# Mutating a minibinder against a YbaK domain protein

The binder covers a surface of the target, a YbaK/aminoacyl-tRNA synthetase-associated domain-containing protein, where strands bearing methionine and phenylalanine meet loops and helices with several charged side chains. It is a helical minibinder of 79 residues that makes contact mainly through its first two helices and the loop between them. All structures and binding effects here are a prediction model's presumably reasonable guesses, not measurements.

Target: MTTFDKITRLLDSRAVSFEVIEHPAEGRSDAISKIRGNKLSQAAKAMVLQVTGSTPDIRYVLAIVPGDCKVNFKNAAKLAGGKKASFAAPETAQALTGCPMGAVPPFSFNDELTLYVDKRLTGAGRVFFNAGELVRSVSLAADDYFSVIGHDRIADIAVPPAAE

Starting binder: SELLRRVEEAIILMRRLAIWYQDAENVVDFYLDLLTARPETARAAREVLRRLAREAPLPEDREFYREVLEEFERRVRAQ

A model of the two together, with the target as the first chain:
Amino acid sequence: MTTFDKITRLLDSRAVSFEVIEHPAEGRSDAISKIRGNKLSQAAKAMVLQVTGSTPDIRYVLAIVPGDCKVNFKNAAKLAGGKKASFAAPETAQALTGCPMGAVPPFSFNDELTLYVDKRLTGAGRVFFNAGELVRSVSLAADDYFSVIGHDRIADIAVPPAAE
Amino acid sequence: SELLRRVEEAIILMRRLAIWYQDAENVVDFYLDLLTARPETARAAREVLRRLAREAPLPEDREFYREVLEEFERRVRAQ
């Protein structure tokens, strides 16, 4: 079962409406947002983080931030009960997610990869993301997305863009 | 030269991460914060970035390292 199938099954099981958007292969959040026609702030950008200094010594976080934000590594580390966060190596990220480059969606189907989603996406109206593939994206109402993943996953883990 | 080796490993890893993730800019930002934090690390990083910008085997890697070096120097000047 593909990651795309896991996502659509999950949303269907919760009776959530969503749209599938087919497009040319593109994994970069800014470029794909132009193709899809969404604001960058509506893109759910996925980063796999390694957190050290925790118990167990290493934990993995799937950090989701708006496409126009950067990850707040200090906040992510603290949230996961550790001291330091960094990007997980590509091989590790691929093994944890089962996804190719640029296609990691804002869902974790792996108990070893804890999902946290930045609170600023609650105001996006709709969220947009590559759904396990470079050629297919999904969008759904932000409220529905958060209802599906659980409100306990909401965190303050982004650094917003500088004003002006 | 253990510092130089570790810095080079970090910079090579940064390139691999920038290819893999959806936002290369966040990856580069994270690594440049680390590499510019202390003078000795920054000196080593400059040396490595200059070499990789000239000598990395693939043209796209040389371009990436050139762009990173430009941003590195901008940050160092801003300190």

Each mutant is made from, and compared with, the best design so far, initially the starting binder. Mutated residues always belong to the binder, and the residues they touch to the target.

Mutant 1 is Leu17His + Gln22Gly + Ala24Pro. Leu17 in helix 1 rests on target Phe87, Ala89 and Pro90, loop residue Gln22 touches Gly27, and Ala24 in helix 2 has no steady partner. The predicted effect is strongly negative. No reliable binding arrangement emerges, so contacts cannot identify the cause.

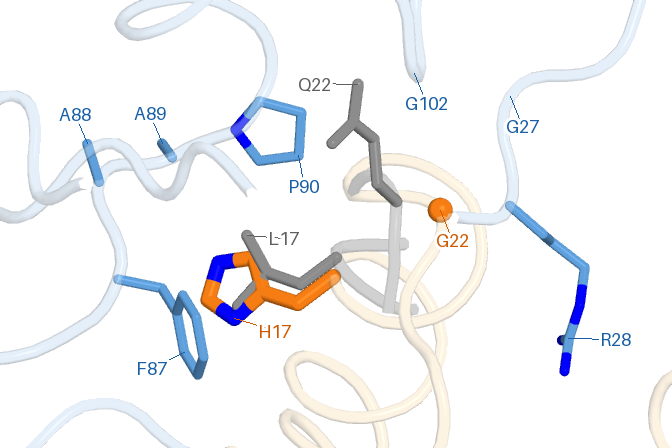
Gln22Gly and Leu17His near target Gly27, Phe87 and Pro90, with old side chains gray, new ones orange and target residues blue. These views use one predicted model apiece and draw its polar contacts as dashes; the description keeps to bonds found in a majority of the models.

Mutant 2 is Ile19Lys + Trp20Tyr + Phe30Gln. In helix 1, Ile19 grazes target Met101, while Trp20 touches Pro90, Ala93, Gln94, Met101 and Val104 and shares a backbone hydrogen bond with Gly102. Phe30 in helix 2 covers Phe73, Ser86 and Phe87. The combination is predicted to impair binding. Lys19 stays marginal, Tyr20 keeps only Pro90, Ala93 and Met101, and Gln30 only Phe73. Either shrunken contact could contribute.

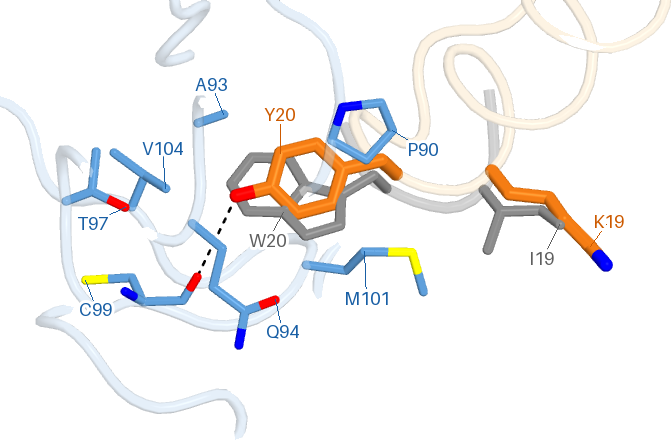
Trp20Tyr and Ile19Lys near target Pro90, Ala93 and Met101.

Mutant 3, Phe30Ala, removes the ring lying against target Phe73, Ser86 and Phe87. It is computed to be unfavorable. Alanine reaches only Phe73, and binder Trp20 loses target Val104. This aromatic patch probably needs a broader side chain to cover it.

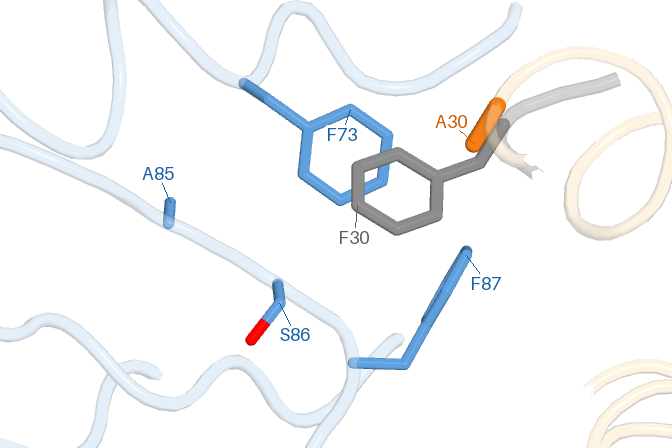
Phe30Ala beside target Phe73, Ser86 and Phe87.

Mutant 4, Arg16Trp, replaces a helix 1 arginine that leans on target Pro90 and forms a salt bridge with Glu91. It is inferior by the score. Tryptophan keeps Pro90 but cannot pair with the charge, the likely cost. Binder Trp20 again loses target Val104.

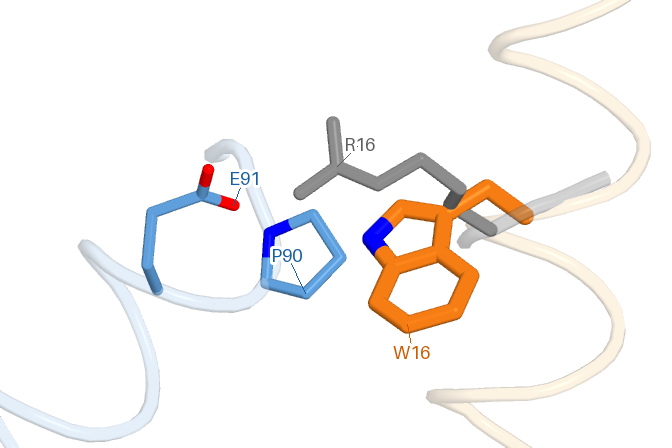
Arg16Trp beside target Pro90 and Glu91.

Mutant 5 is Asn26Leu. In helix 2, Asn26 touches target Met47 and Lys70 and hydrogen-bonds to the Val71 backbone. The mutation is predicted to improve binding and is carried forward. Leucine trades that bond for contact with Phe87, while binder Asp23 loses target Met47. A medium-sized nonpolar side chain seems to suit these greasy neighbors.

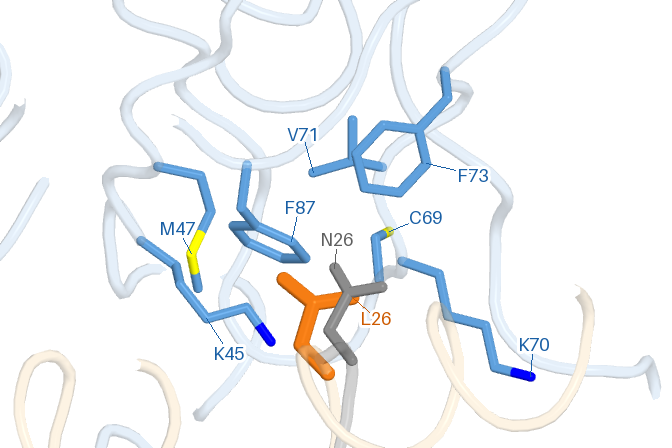
Asn26Leu among target Met47, Lys70, Val71 and Phe87.

Mutant 6 is Tyr21Phe + Gln22Met + Phe30Leu. Loop residue Tyr21 lies against target Met47 and Phe87 and hydrogen-bonds to the Val48 backbone. Gln22 makes only glancing contacts, and Phe30 covers its aromatic patch. The set is predicted to be very harmful. The binder cannot be placed with confidence, leaving the cause open.

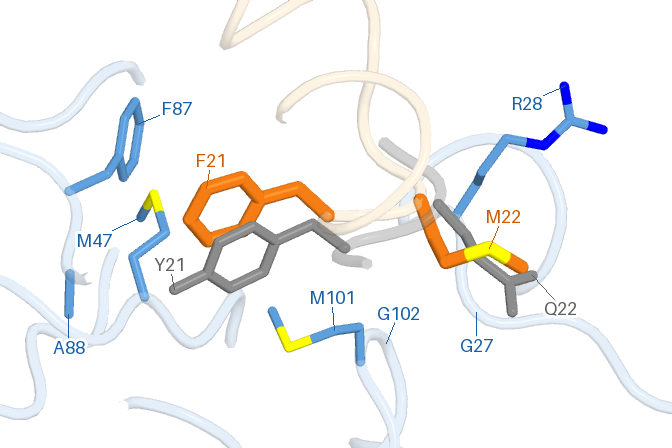
Tyr21Phe and Gln22Met near target Gly27, Met47 and Phe87.

Mutant 7 is Trp20Tyr alone, changing the ring that spans target Pro90, Ala93, Gln94, Met101 and Val104. The predicted effect is positive, and Tyr20 is kept. It gives up Gln94 and Val104 but gains packing against Pro100 and Gly102 and a hydrogen bond to the Cys99 backbone, plausibly a better fit to this loop. Mutant 2 therefore probably suffered from its other mutations.

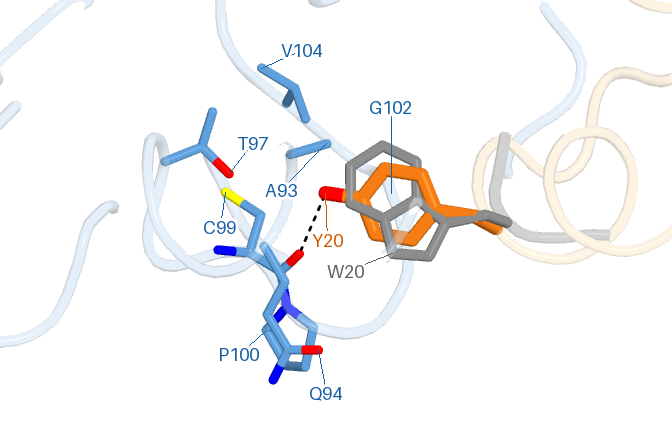
Trp20Tyr near target Cys99, Pro100 and Gly102.

Mutant 8, Tyr21Trp, enlarges the residue touching target Met47, Phe87 and the Val48 backbone. It is far inferior by the score. Tryptophan additionally reaches Ala46, Ala93 and Val104, and binder Asp23 gains a salt bridge to target Lys45, but the Val48 hydrogen bond disappears, as does binder Tyr20's packing against Gly102. The bulkier ring may crowd the site.

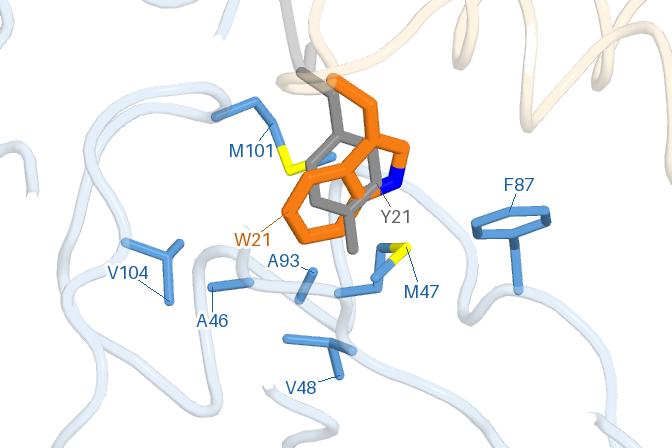
Tyr21Trp among target Met47, Val48, Phe87 and Val104.

Mutant 9 is Tyr20Ile + Tyr21Thr + Asp29Glu. The tyrosines hydrogen-bond to the target backbone at Cys99 and Val48, and Asp29 in helix 2 pairs with Lys70. The set is predicted to be harmless, without gain, and is not kept. Ile20 retains Pro90, Met101 and the Gly102 bond, Thr21 bonds through its backbone to Arg28, and Glu29 keeps the salt bridge. New hydrogen bonds from binder Gln22 to target Ser29 and Ala46 may offset the lost rings.

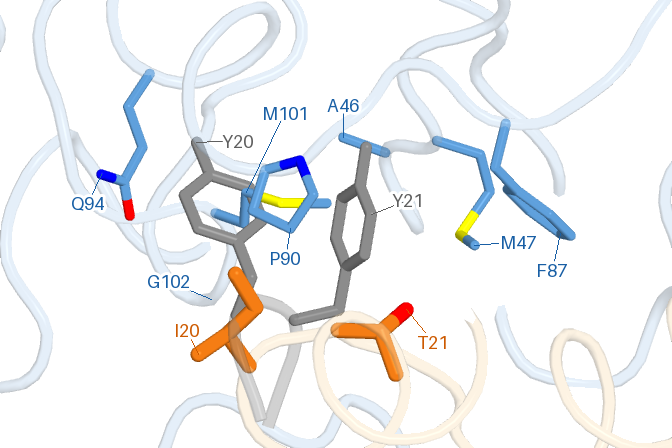
Tyr20Ile and Tyr21Thr near target Met47, Pro90 and Met101.

Mutant 10 is Tyr21Ser + Ala24Pro + Phe30His. Tyr21 sits on target Met47 and Phe87, Ala24 lacks a steady partner, and Phe30 covers Phe73, Ser86 and Phe87. The combination is computed to be favorable, and all three are carried forward. Ser21 only brushes the target, Pro24 meets Arg28, and His30 keeps the ring contacts while hydrogen-bonding to Ser86. The binder shifts: its Leu17 gains Met101 and its Gln22 bonds to Ser29 and Ala46, while its Tyr20 loses Ala93, Cys99 and Pro100. As in mutant 9, a small residue 21 may let the loop settle, although no single mutation can be credited.

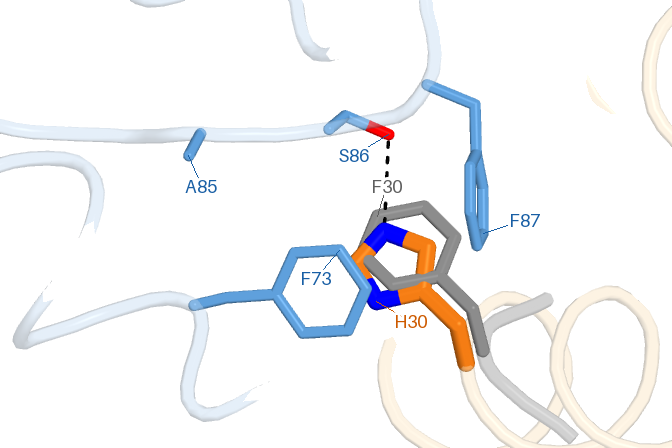
Phe30His beside target Phe73, Ser86 and Phe87.

Mutant 11, Leu26Tyr, replaces the leucine against target Met47 and Lys70. It is predicted to impair binding severely. Tyrosine adds Phe87 and a hydrogen bond to the Val71 backbone, but binder His30 loses its hold on target Ser86. The ring may displace this neighbor one helical turn away.

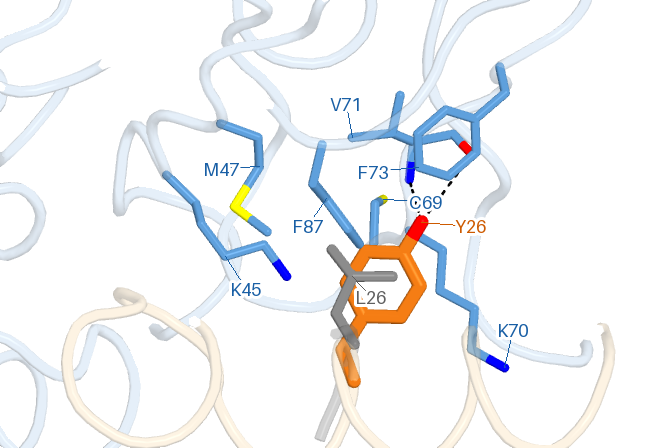
Leu26Tyr among target Met47, Lys70, Val71 and Phe87.

Mutant 12, His30Tyr, changes the ring that touches target Phe73 and Phe87 and bonds to Ser86. The predicted effect is neutral, so histidine stays. Tyrosine covers the same patch and bonds to the Ala85 backbone instead, apparently an even exchange. Binder Leu26 swaps target Met47 for Phe73 and Phe87.

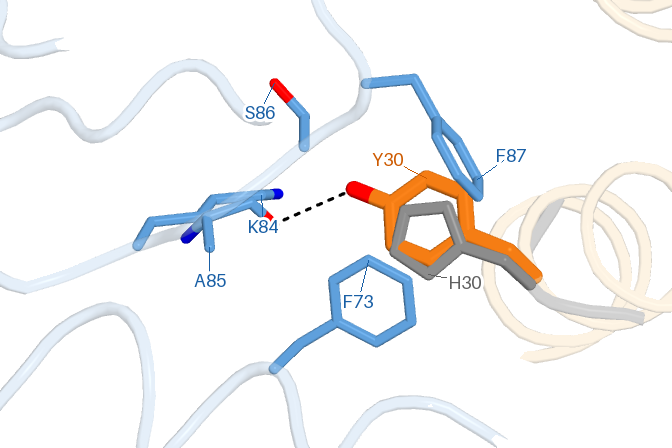
His30Tyr beside target Phe73, Ala85, Ser86 and Phe87.

Mutant 13 is Gln22Tyr. Gln22 now touches target Ala46 and Gly102 and hydrogen-bonds to the backbone at Ser29, Ala46, Met101 and Val104. The mutation is computed to be highly unfavorable. Tyrosine adds packing against Ser29 and Lys45 but loses the Ala46 and Met101 bonds, and binder Tyr20 loses its Gly102 bond. A hydroxyl probably cannot replace the amide's network, even with a new salt bridge from binder Glu25 to target Arg28.

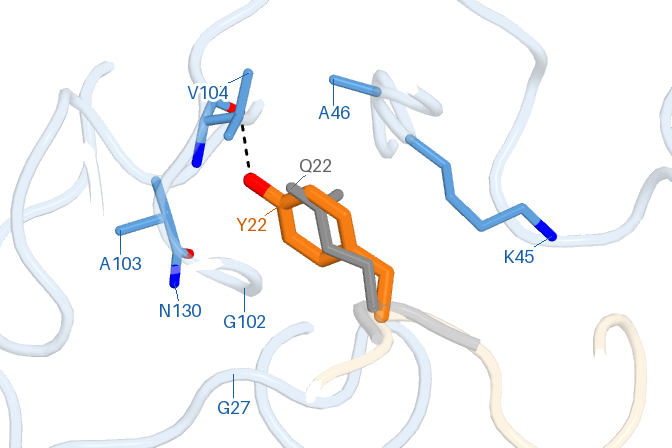
Gln22Tyr among target Lys45, Ala46, Gly102 and Val104.

Mutant 14, His30Phe, restores the original ring where histidine bonds to target Ser86. It is about equal by the score and is not kept. Phenylalanine covers Phe73, Ser86 and Phe87 without the bond, suggesting that ring packing matters most here.

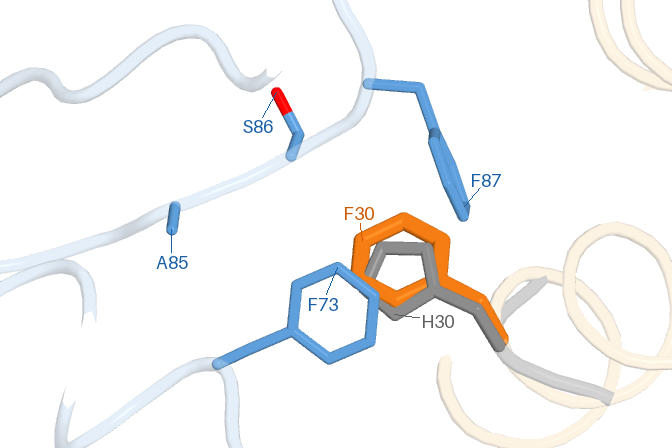
His30Phe beside target Phe73, Ser86 and Phe87.

Mutant 15 is Leu13Met + Asp23Gln + His30Phe. Leu13 in helix 1 touches target Ala89, loop residue Asp23 forms a salt bridge with Lys45, and His30 covers the aromatic patch. The predicted effect is strongly negative, and no dependable complex emerges. Since His30Phe alone is neutral, suspicion falls on the other two.

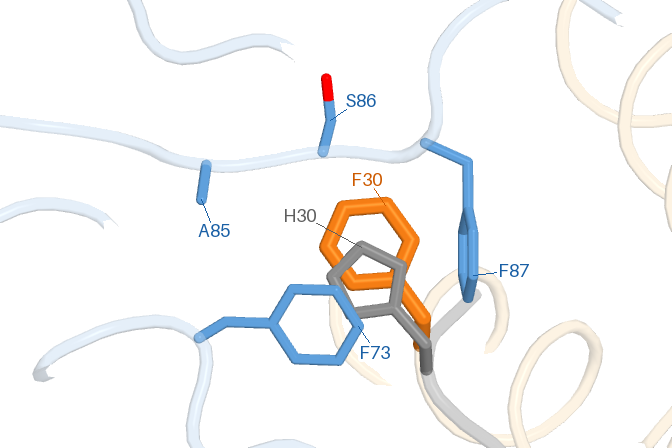
His30Phe with target Phe73, Ala85, Ser86 and Phe87.

Mutant 16, Asp23Met, changes only the partner of target Lys45. It is predicted to be very harmful. The binder's position becomes too uncertain to read contacts, but methionine cannot balance the lysine's charge, so the salt bridge is probably an anchor.

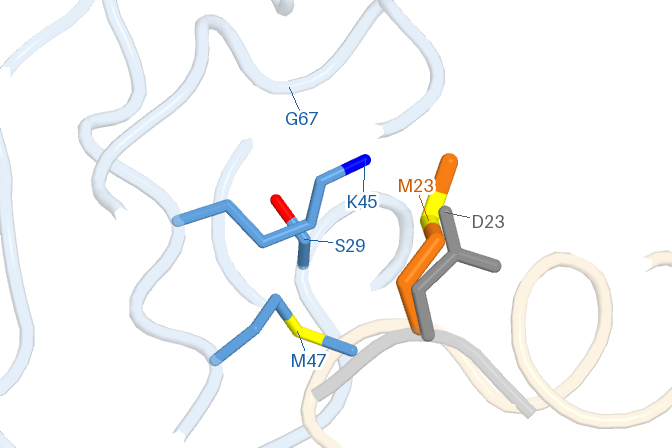
Asp23Met near target Ser29, Lys45 and Met47.

Mutant 17 is Leu13Pro + Asp23Leu + Asp29Ser, replacing the partners of target Ala89, Lys45 and Lys70. It is far inferior by the score, with no trustworthy placement. Losing two acidic groups could matter, as could a proline disrupting helix 1, but their effects cannot be separated.

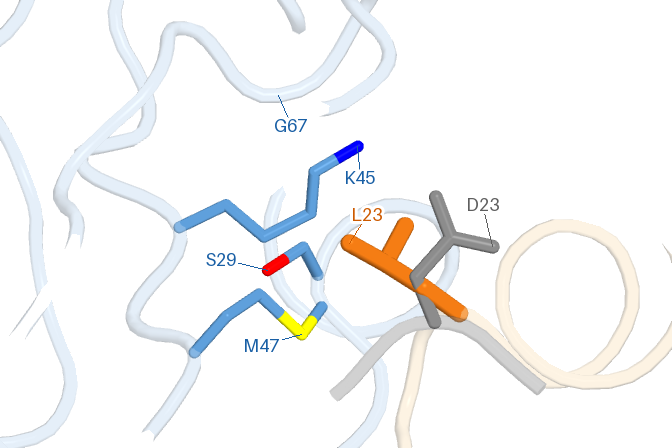
Asp23Leu, laid onto the earlier design's pose, near target Lys45 and Met47.

Mutant 18, Leu26Trp, enlarges the side chain against target Met47 and Lys70. It is computed to be unfavorable. Tryptophan adds Val71, Phe73 and Phe87, while binder His30 loses target Ser86, as in mutant 11. Because that hydrogen bond seems dispensable, crowding is the likelier explanation.

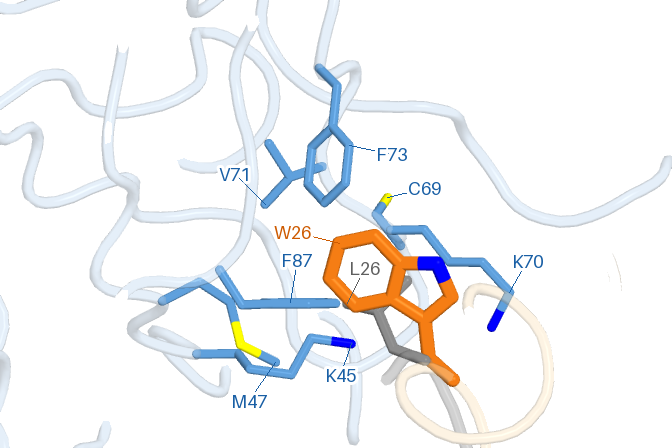
Leu26Trp among target Met47, Lys70, Phe73 and Phe87.

The best design overall is mutant 10, carrying Trp20Tyr + Tyr21Ser + Ala24Pro + Asn26Leu + Phe30His. It is far superior to the start by the score, and its interface is predicted with confidence.

Final binder: SELLRRVEEAIILMRRLAIYSQDPELVVDHYLDLLTARPETARAAREVLRRLAREAPLPEDREFYREVLEEFERRVRAQ

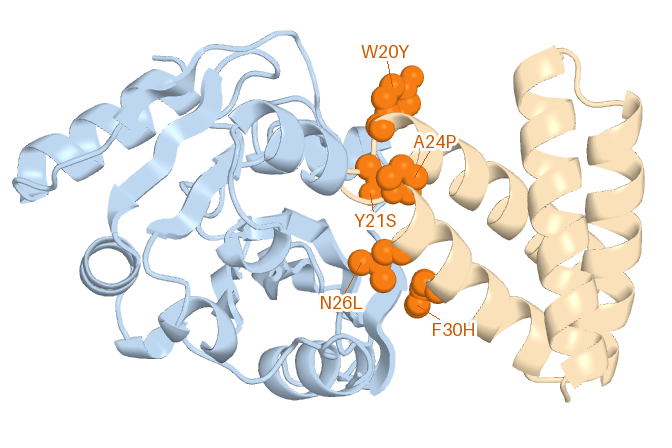
The final complex, with the target pale blue, the binder pale orange and side chains that differ from the start as orange spheres.

The predictions favor a binder with a polar loop flanked by closely fitting helices. In the loop, they favor Gln22, whose amide bonds to the target backbone, and an acidic Asp23 facing target Lys45. A small residue 21 and Pro24 accompany this arrangement, though neither is tested alone. On helix 1, they favor Arg16 opposite target Glu91 and tyrosine over tryptophan at 20, with Leu17 lying on target Phe87, Pro90 and Met101. On helix 2, they favor leucine at 26 and a ring at 30, where histidine, phenylalanine and tyrosine serve about equally. They disfavor removing the charge at 16 or 23, trimming 30 to alanine, and placing tryptophan at 21, tyrosine at 22 or either at 26, even when the larger ring touches more of the target.